# Fitting a nanobody to a glutathione transferase

The surface this nanobody covers, on a glutathione transferase from Pentapetalae, combines helices rich in aromatic side chains with loops bearing hydrophobic and charged ones. Every structure and every verdict on binding here is computed, not measured.

Target sequence: MAEEVLVFGAWGSPFSRRIEMALKLKGIEYKYIEEDITNKSPSLLKYNPVHKKIPVLVHNGKPVAESLVILEYIDETWKDSPILSKDPYERANARFWAKFIDEKCLSAIFKACWGEEKEHEKALEEASELLQFLENELKEKRYFGGETVGLLDIAANIIGYWLGVFE

Starting nanobody: QVQLVETGGGLVQPGGSLRLSCTASGFRFRFFHMNWVRQAPGKGLEWLSGINAVDGSTYYADSVKGRFTISRDNAKNTLYLQMNSLQPDDTAVYFCARRPGFPDSPGLDYWGQGTQVTVSS

Computed backbone of the complex, before any changes:
């Protein structure tokens, strides 16, 4: 039997949430290992010595780090309920927007939440502008029959989750 | 500057209760996940409980589940820990601690000076 899937994560981490969403969508059983936030476990340091961060997926003893990298690994390893299209252009587009979320949208949101007070309003305005581009892309995808959950939907889920803090 | 100040510790008999408070200043408290951690004599740090800033979900170590309740009041910038059914092995210094704003980092970045809880007859 003995396929082993471990997810090293932490509560409240939107990046760990991405991994759990993908595995659940594909119906893959996994063991979730909560990282001790007072003392990084030897397992985390063993499996992700470079960044020393969560999430980490360990599949049959082999670690994969970085949430977007892990999502692609999951999709390539378990083919049911694909989260990326077979079409090269659609794959490239999904990756472009996932990078946009992580490099631009999350940066602006994190600045608004955890940055200096004097920068709060500017950061919120920047986040709003960046999120409008994302909303337009998601709306157009639905108009063209994009009803299944894909990479972009999983990557973007953390934005909706965090936006609730501002309301 | 970031400050976390714990109050409410003291001496209590086994089976008793205490409520700890942690007043935060110097940062936007409402946006940060917050935690309680303790250090018993001769032992390392033990994470006890956390509360999610986004949806208010609460998390507990097995050692305190069912006996301790974490809560927060964002209007007062205050974190709480209600501790019931206290036993001698709950004797420790209790710390309020802030989770960093980078959600892929599992550590804690700012700590209070702690409040002593002693459970003894």
């Amino acid at each position: 039997m003995a396929e082993e899937v471990l997810v090293f994560g932490a509560w409240g981490s939107p990046f760990s949430r991405r991994i759990e969403m993908a595995l659940k969508l594909k119906g893959i059983e996994y063991k979730y290992i909560e990282e001790d936030i007072t003392n990084k476990s030897p397992s985390l340091l063993k499996y992700n010595p470079v960044h020393k961060k969560i999430p980490v997926l360990v599949h049959n003893g082999k670690p994969v780090a970085e949430s977007l990298v892990i999502l692609e690994y999951i999709d390539e390893t378990w083919k049911d309920s694909p989260i990326l299209s077979k079409d090269p252009y659609e794959r490239a587009n999904a990756r472009f927007w996932a990078k946009f979320i992580d490099e631009k949208c999350l940066s602006a949101i994190f600045k608004a939440c955890w940055g200096e007070e004097k920068e709060h309003e500017k950061a919120l305005e920047e986040a709003s502008e960046l999120l409008q581009f994302l909303e337009n892309e998601l709306k157009e995808k639905r108009y063209f029959g994009g009803e299944t959950v894909g990479l972009l939907d999983i990557a973007a889920n953390i934005i909706g989750y965090w936006l609730g803090v501002f309301e | 500057q970031v400050q976390l100040v714990e109050t409410g510790g003291g001496l209590v008999q086994p089976g008793g209760s205490l409520r700890l408070s942690c007043t935060a200043s110097g940062f936007r408290f409402r946006f940060f996940h917050m935690n309680w951690v303790r250090q018993a004599p001769g032992k390392g740090l033990e994470w006890l409980s956390g509360i999610n800033a986004v949806d208010g979900s609460t998390y507990y170590a097995d050692s305190v589940k069912g006996r301790f309740t974490i809560s927060r009041d964002n209007a007062k910038n205050t974190l709480y820990l209600q501790m019931n059914s206290l036993q001698p092995d709950d004797t420790a210094v209790y710390f309020c601690a802030r989770r960093p704003g980078f959600p892929d980092s599992p550590g804690l970045d700012y700590w209070g000076q702690g409040t002593q809880v002693t459970v003894s007859s």

Numbering is sequential along each chain and follows no antibody scheme. Initially, the binder's CDR1 loop lies around target W114, CDR2 meets target W11 and Y161, and CDR3 reaches target F15, I37 and K53. Each mutant makes replacements in the incumbent, the best binder so far.

## 1. What do G101S and D104W do?

This CDR3 pair is predicted to be harmful. Binder G101 grazes target W114, while D104 forms a salt bridge with target K53. Tryptophan removes that charge and adds bulk, but the mutant cannot be placed reliably, so the cause is uncertain.

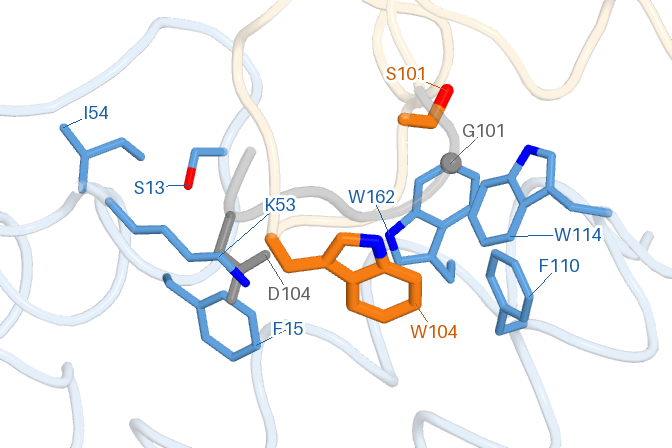
D104W and G101S, with old side chains gray, new ones orange, and target residues including F15, K53 and W114 blue. Dashes in these pictures mark polar contacts in a single prediction; the text follows the consensus of the predictions, so the two can differ.

## 2. How do Y59R and G101M fare?

They are predicted to diminish binding. Y59 in CDR2 rests against target W11. Arginine may suit that ring less well, or methionine may crowd target W114; no dependable pose settles it.

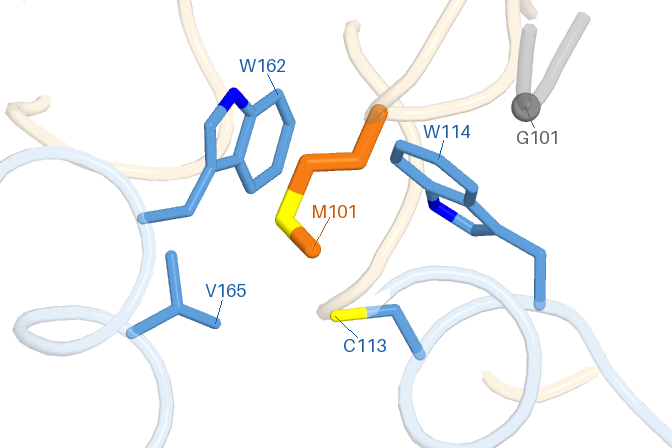
G101M, laid onto the incumbent's pose, near target C113, W114, W162 and V165.

## 3. What follows from G50F, V54Y and P103W?

The mutant is far less likely to bind, by the model. In the incumbent, G50 sits by target W11, V54 meets target Y161, W162 and V165, and P103 nestles among target P14, F15, F110 and W114. Three added aromatics may overfill these spaces, though their placement is uncertain.

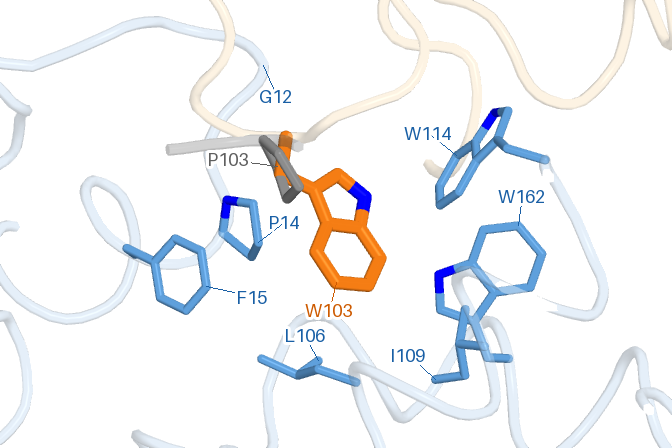
P103W among target P14, F15, W114 and W162.

## 4. What about P106S and L108F?

Together they are predicted to be harmful. Both original CDR3 residues contact target I37, and P106 also meets target I54. Reshaping this aliphatic patch may spoil its fit, but the new contacts are unresolved.

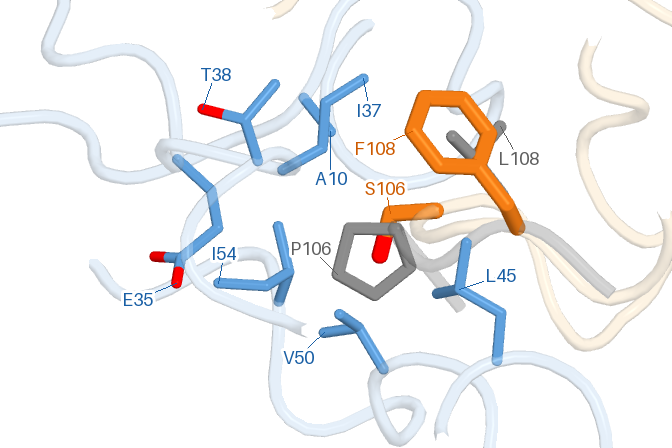
P106S and L108F near target I37, T38 and I54.

## 5. How do G101M, F102I and D104N affect binding?

They are predicted to diminish it. Binder positions 101 and 102 previously just skim target W114, and asparagine removes the charge facing target K53. Without a trustworthy pose, the contacts cannot identify the cause.

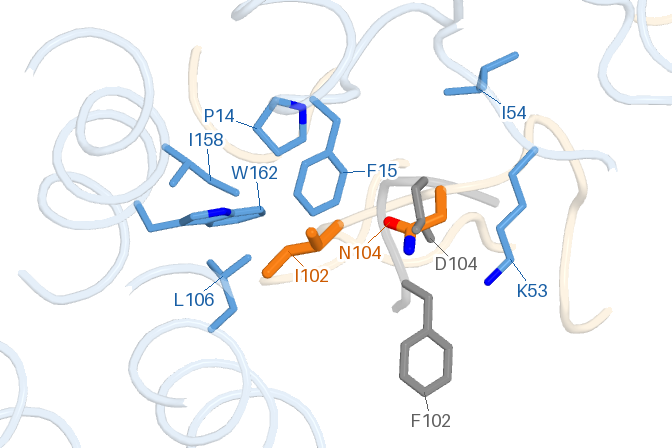
D104N and F102I near target F15, K53, L106 and W162.

## 6. What happens with V54I, G101P and P106G?

The set is predicted to be harmless, but brings no gain and is not kept. Binder I54 retains valine's partners, P101 settles against target W114, and F102 gains target F15 and L106. These gains may be offset by G106 giving up packing and by lost salt bridges to target E117 and K53.

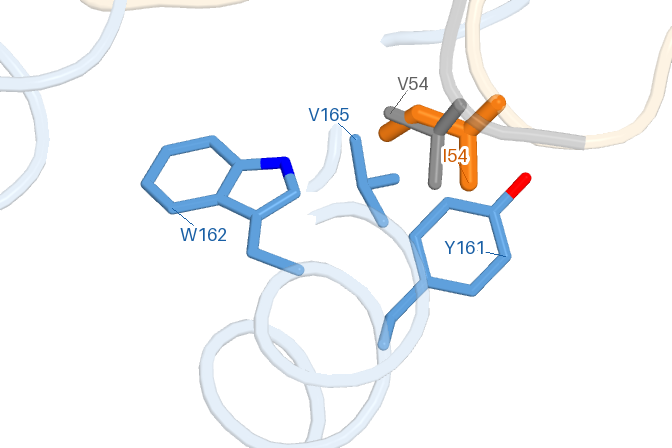
V54I beside target Y161, W162 and V165.

## 7. Do D104Y, G107L and L108V matter?

The mutant is about as likely to bind, by the model, so the starting design stays. Binder Y104 trades its salt bridge for packing against target K53, L107 reaches target I37 and K40, and V108 retains target I37. The charge at 104 seems dispensable in this combination.

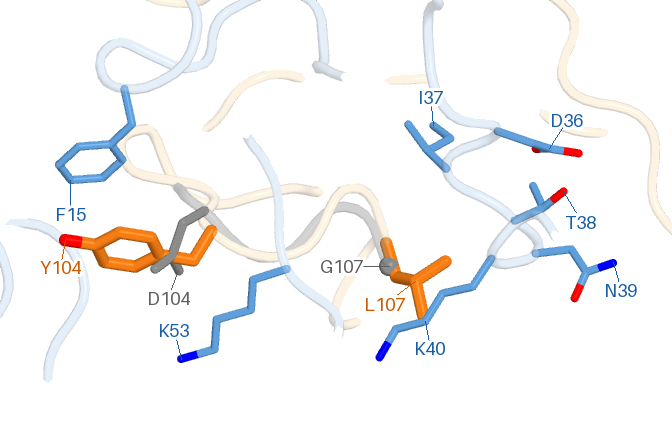
D104Y and G107L near target F15, I37, K40 and K53.

## 8. What comes of M34G, D55S and L108D?

They are predicted to be very harmful, and the pose becomes uncertain. Binder D55 originally hydrogen-bonds to target Y161, which serine may not reach. Aspartate at 108 could be a poor partner for hydrophobic target I37, while glycine at 34 may loosen CDR1.

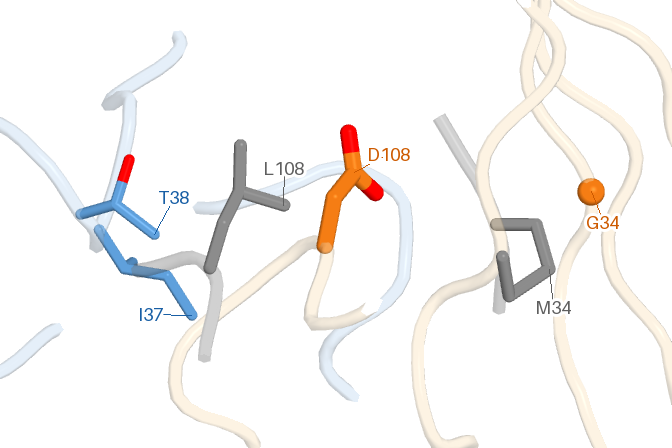
L108D and M34G with target I37 and T38.

## 9. How do G101P and P106D fare?

They are predicted to boost binding, and this mutant becomes the incumbent. Binder P101 presses against target W114 and W162, where glycine offered little. D106 gives up target I37 but keeps target I54 and forms a salt bridge with target K40. Binder F102 also gains target L106 and I109.

Mutant 6 carries G101P without a net gain, which hints that the new charge pair matters, although neither replacement is isolated.

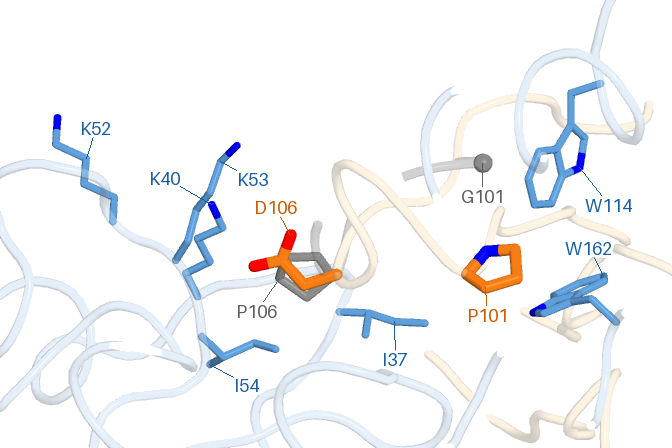
P106D and G101P with target K40, I54, W114 and W162.

## 10. What do R28S and P103Y do?

The pair is predicted to be harmful. R28 in CDR1 forms a salt bridge with target E117 and hydrogen-bonds to target H120 and the backbone of C113 and G115. Short serine merely brushes target C113. Since Y103 keeps proline's contact with target F110, losing arginine seems the likelier cause.

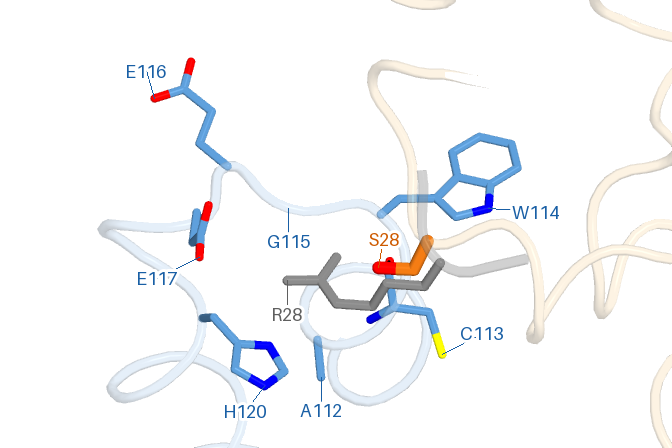
R28S beside target C113, G115, E117 and H120.

## 11. What about G50F and F102L?

They are predicted to diminish binding sharply. Binder F102 now occupies a hydrophobic pocket that includes target F15, L106, I109, I158 and W162. Leucine may underfill it, and phenylalanine at 50 may crowd target W11, but the mutant's pose is too uncertain to tell.

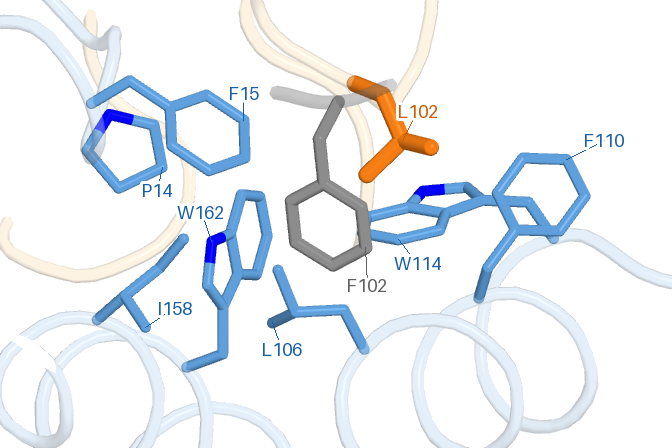
F102L among target F15, L106, I158 and W162.

## 12. What follows from R28H, N52S and R99L?

This mutant is less likely to bind, by the model. Binder H28 loses arginine's salt bridge and hydrogen bonds. L99 leans on target W11 but no longer bonds to its backbone, while position 52 remains peripheral. The lost polar contacts plausibly explain the decline.

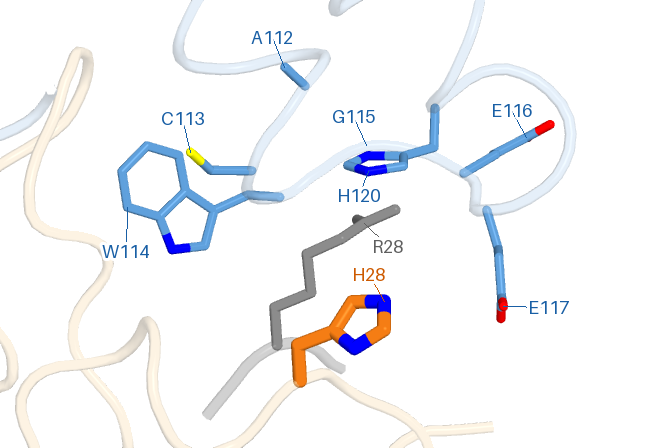
R28H near target C113, G115, E117 and H120.

## 13. How do F32V, S105D and G107D affect binding?

They are predicted to boost it greatly, and all are carried forward. Binder S105 has no stable target partner, whereas D105 hydrogen-bonds to target S13 and fits against P14 and F15. These target residues lie at the start of a helix, where a negative charge is often welcome.

Binder V32 keeps contact with target W114, and its smaller size may let CDR1 settle closer: F27 now meets that tryptophan, and R28's backbone bonds to target C113 and W114. D107 only grazes target I37. No replacement can take sole credit.

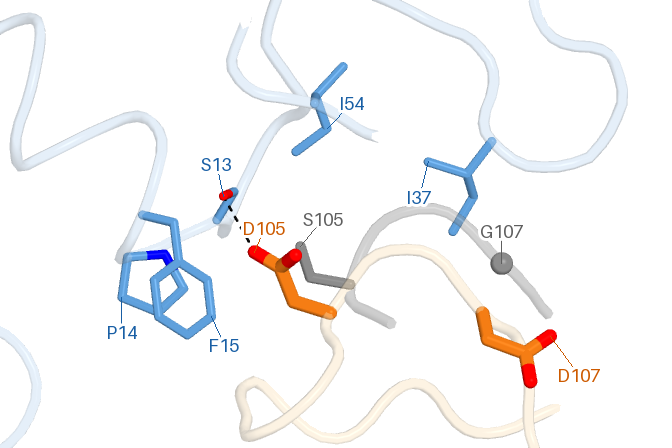
S105D and G107D with target S13, P14, F15 and I37.

## 14. What happens with V32Y and P101I?

The mutant is much less likely to bind, by the model. Binder Y32 scarcely reaches target W114, and I101 loses target P14 and W114, keeping W162. The recent F27 contact and R28 backbone bonds also vanish, suggesting a disturbed fit around target W114.

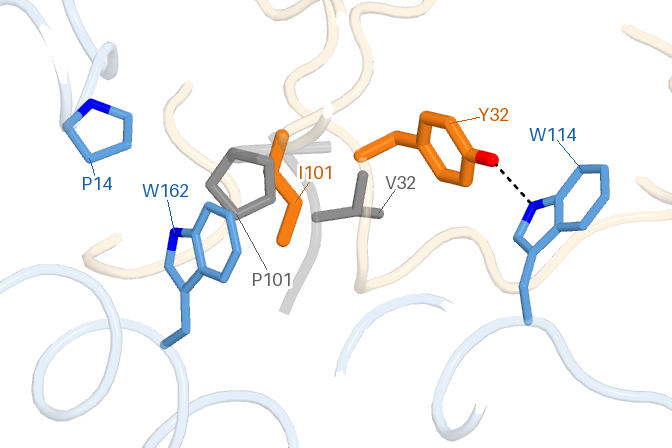
P101I and V32Y near target P14, W114 and W162.

## 15. What comes of P101L and D105L?

They are predicted to be strongly harmful. Binder L101 retains target W114 and W162 but loses P14. Leucine at 105 cannot supply aspartate's hydrogen bond to target S13 and finds no lasting contact, which probably contributes.

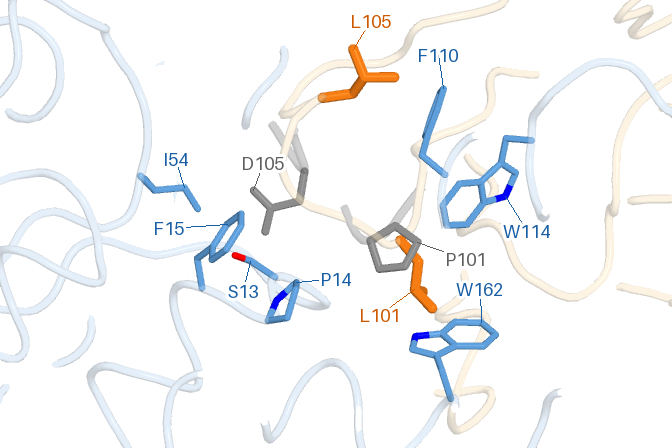
P101L and D105L with target S13, P14, F15 and W114.

## 16. How do P101Y and F102M fare?

They are predicted to diminish binding greatly. Yet binder Y101 keeps proline's partners, and M102 keeps the pocket except for target I109. Binder F27 and R28 lose contacts with target W114, though others appear nearby. The contacts explain the size of this drop poorly; loop rigidity and ring shape may matter.

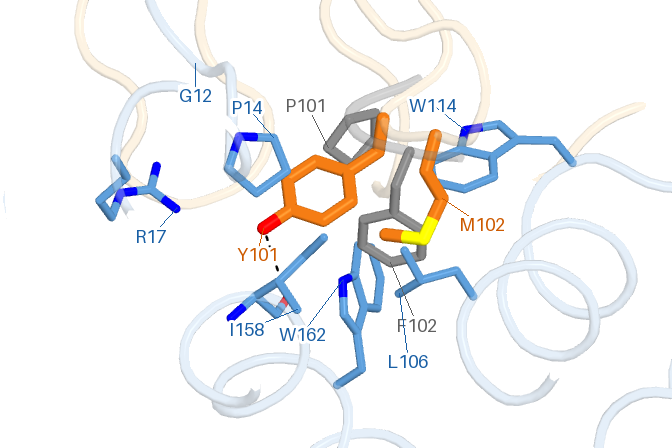
F102M and P101Y among target P14, L106, W114, I158 and W162.

## 17. What do M34Y and P100W do?

The pair is predicted to be very harmful. Binder position 34 stays at the edge of target W11, and W100 meets target F110 and W114 as proline does. The damage may be indirect, since binder F27's packing and R28's backbone bonds around target W114 disappear.

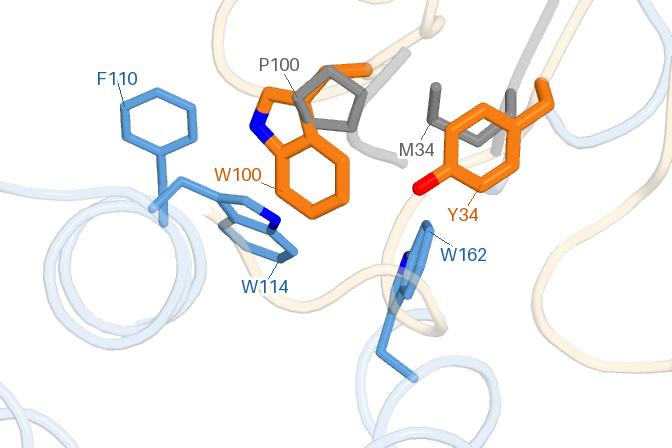
P100W and M34Y with target F110, W114 and W162.

## What the target wants

The best design is mutant 13, which carries F32V, G101P, S105D, P106D and G107D. By the model, it is far more likely to bind than the start, and its interface is confidently placed.

Final nanobody: QVQLVETGGGLVQPGGSLRLSCTASGFRFRFVHMNWVRQAPGKGLEWLSGINAVDGSTYYADSVKGRFTISRDNAKNTLYLQMNSLQPDDTAVYFCARRPPFPDDDDLDYWGQGTQVTVSS

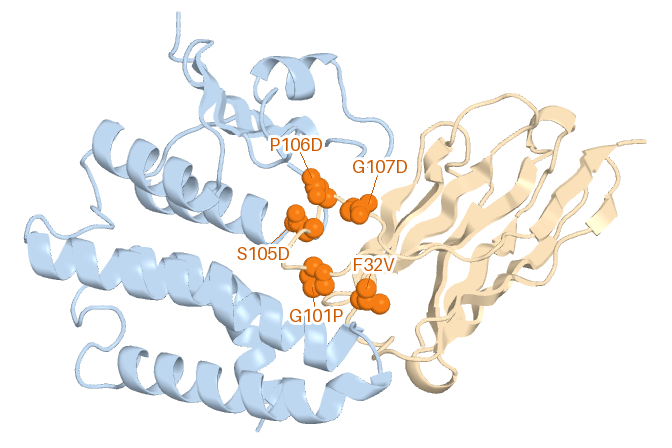
The final complex, with the target pale blue, the binder pale orange and side chains that differ from the start as orange spheres.

The predictions favor a CDR3 with a hydrophobic stretch followed by an acidic one. Binder P100, P101 and P103 supply compact rings against the patch of target F110, W114 and W162, while aromatic F102 fills the adjoining pocket. Binder D104, D105 and D106 then pair with target K53, S13 and K40, respectively.

Around this core, they favor a modest side chain at binder position 32, alongside F27, R28 and F31 at target W114. Binder H33, W47, Y59 and R99 surround target W11, and an aliphatic residue at 108 suits target I37.

They disfavor combinations that add bulk at binder positions 32, 50 or 100, put a charge at 108, or remove R28, P101, F102 or D105. Because replacements always come in groups, each preference at a single position remains an inference.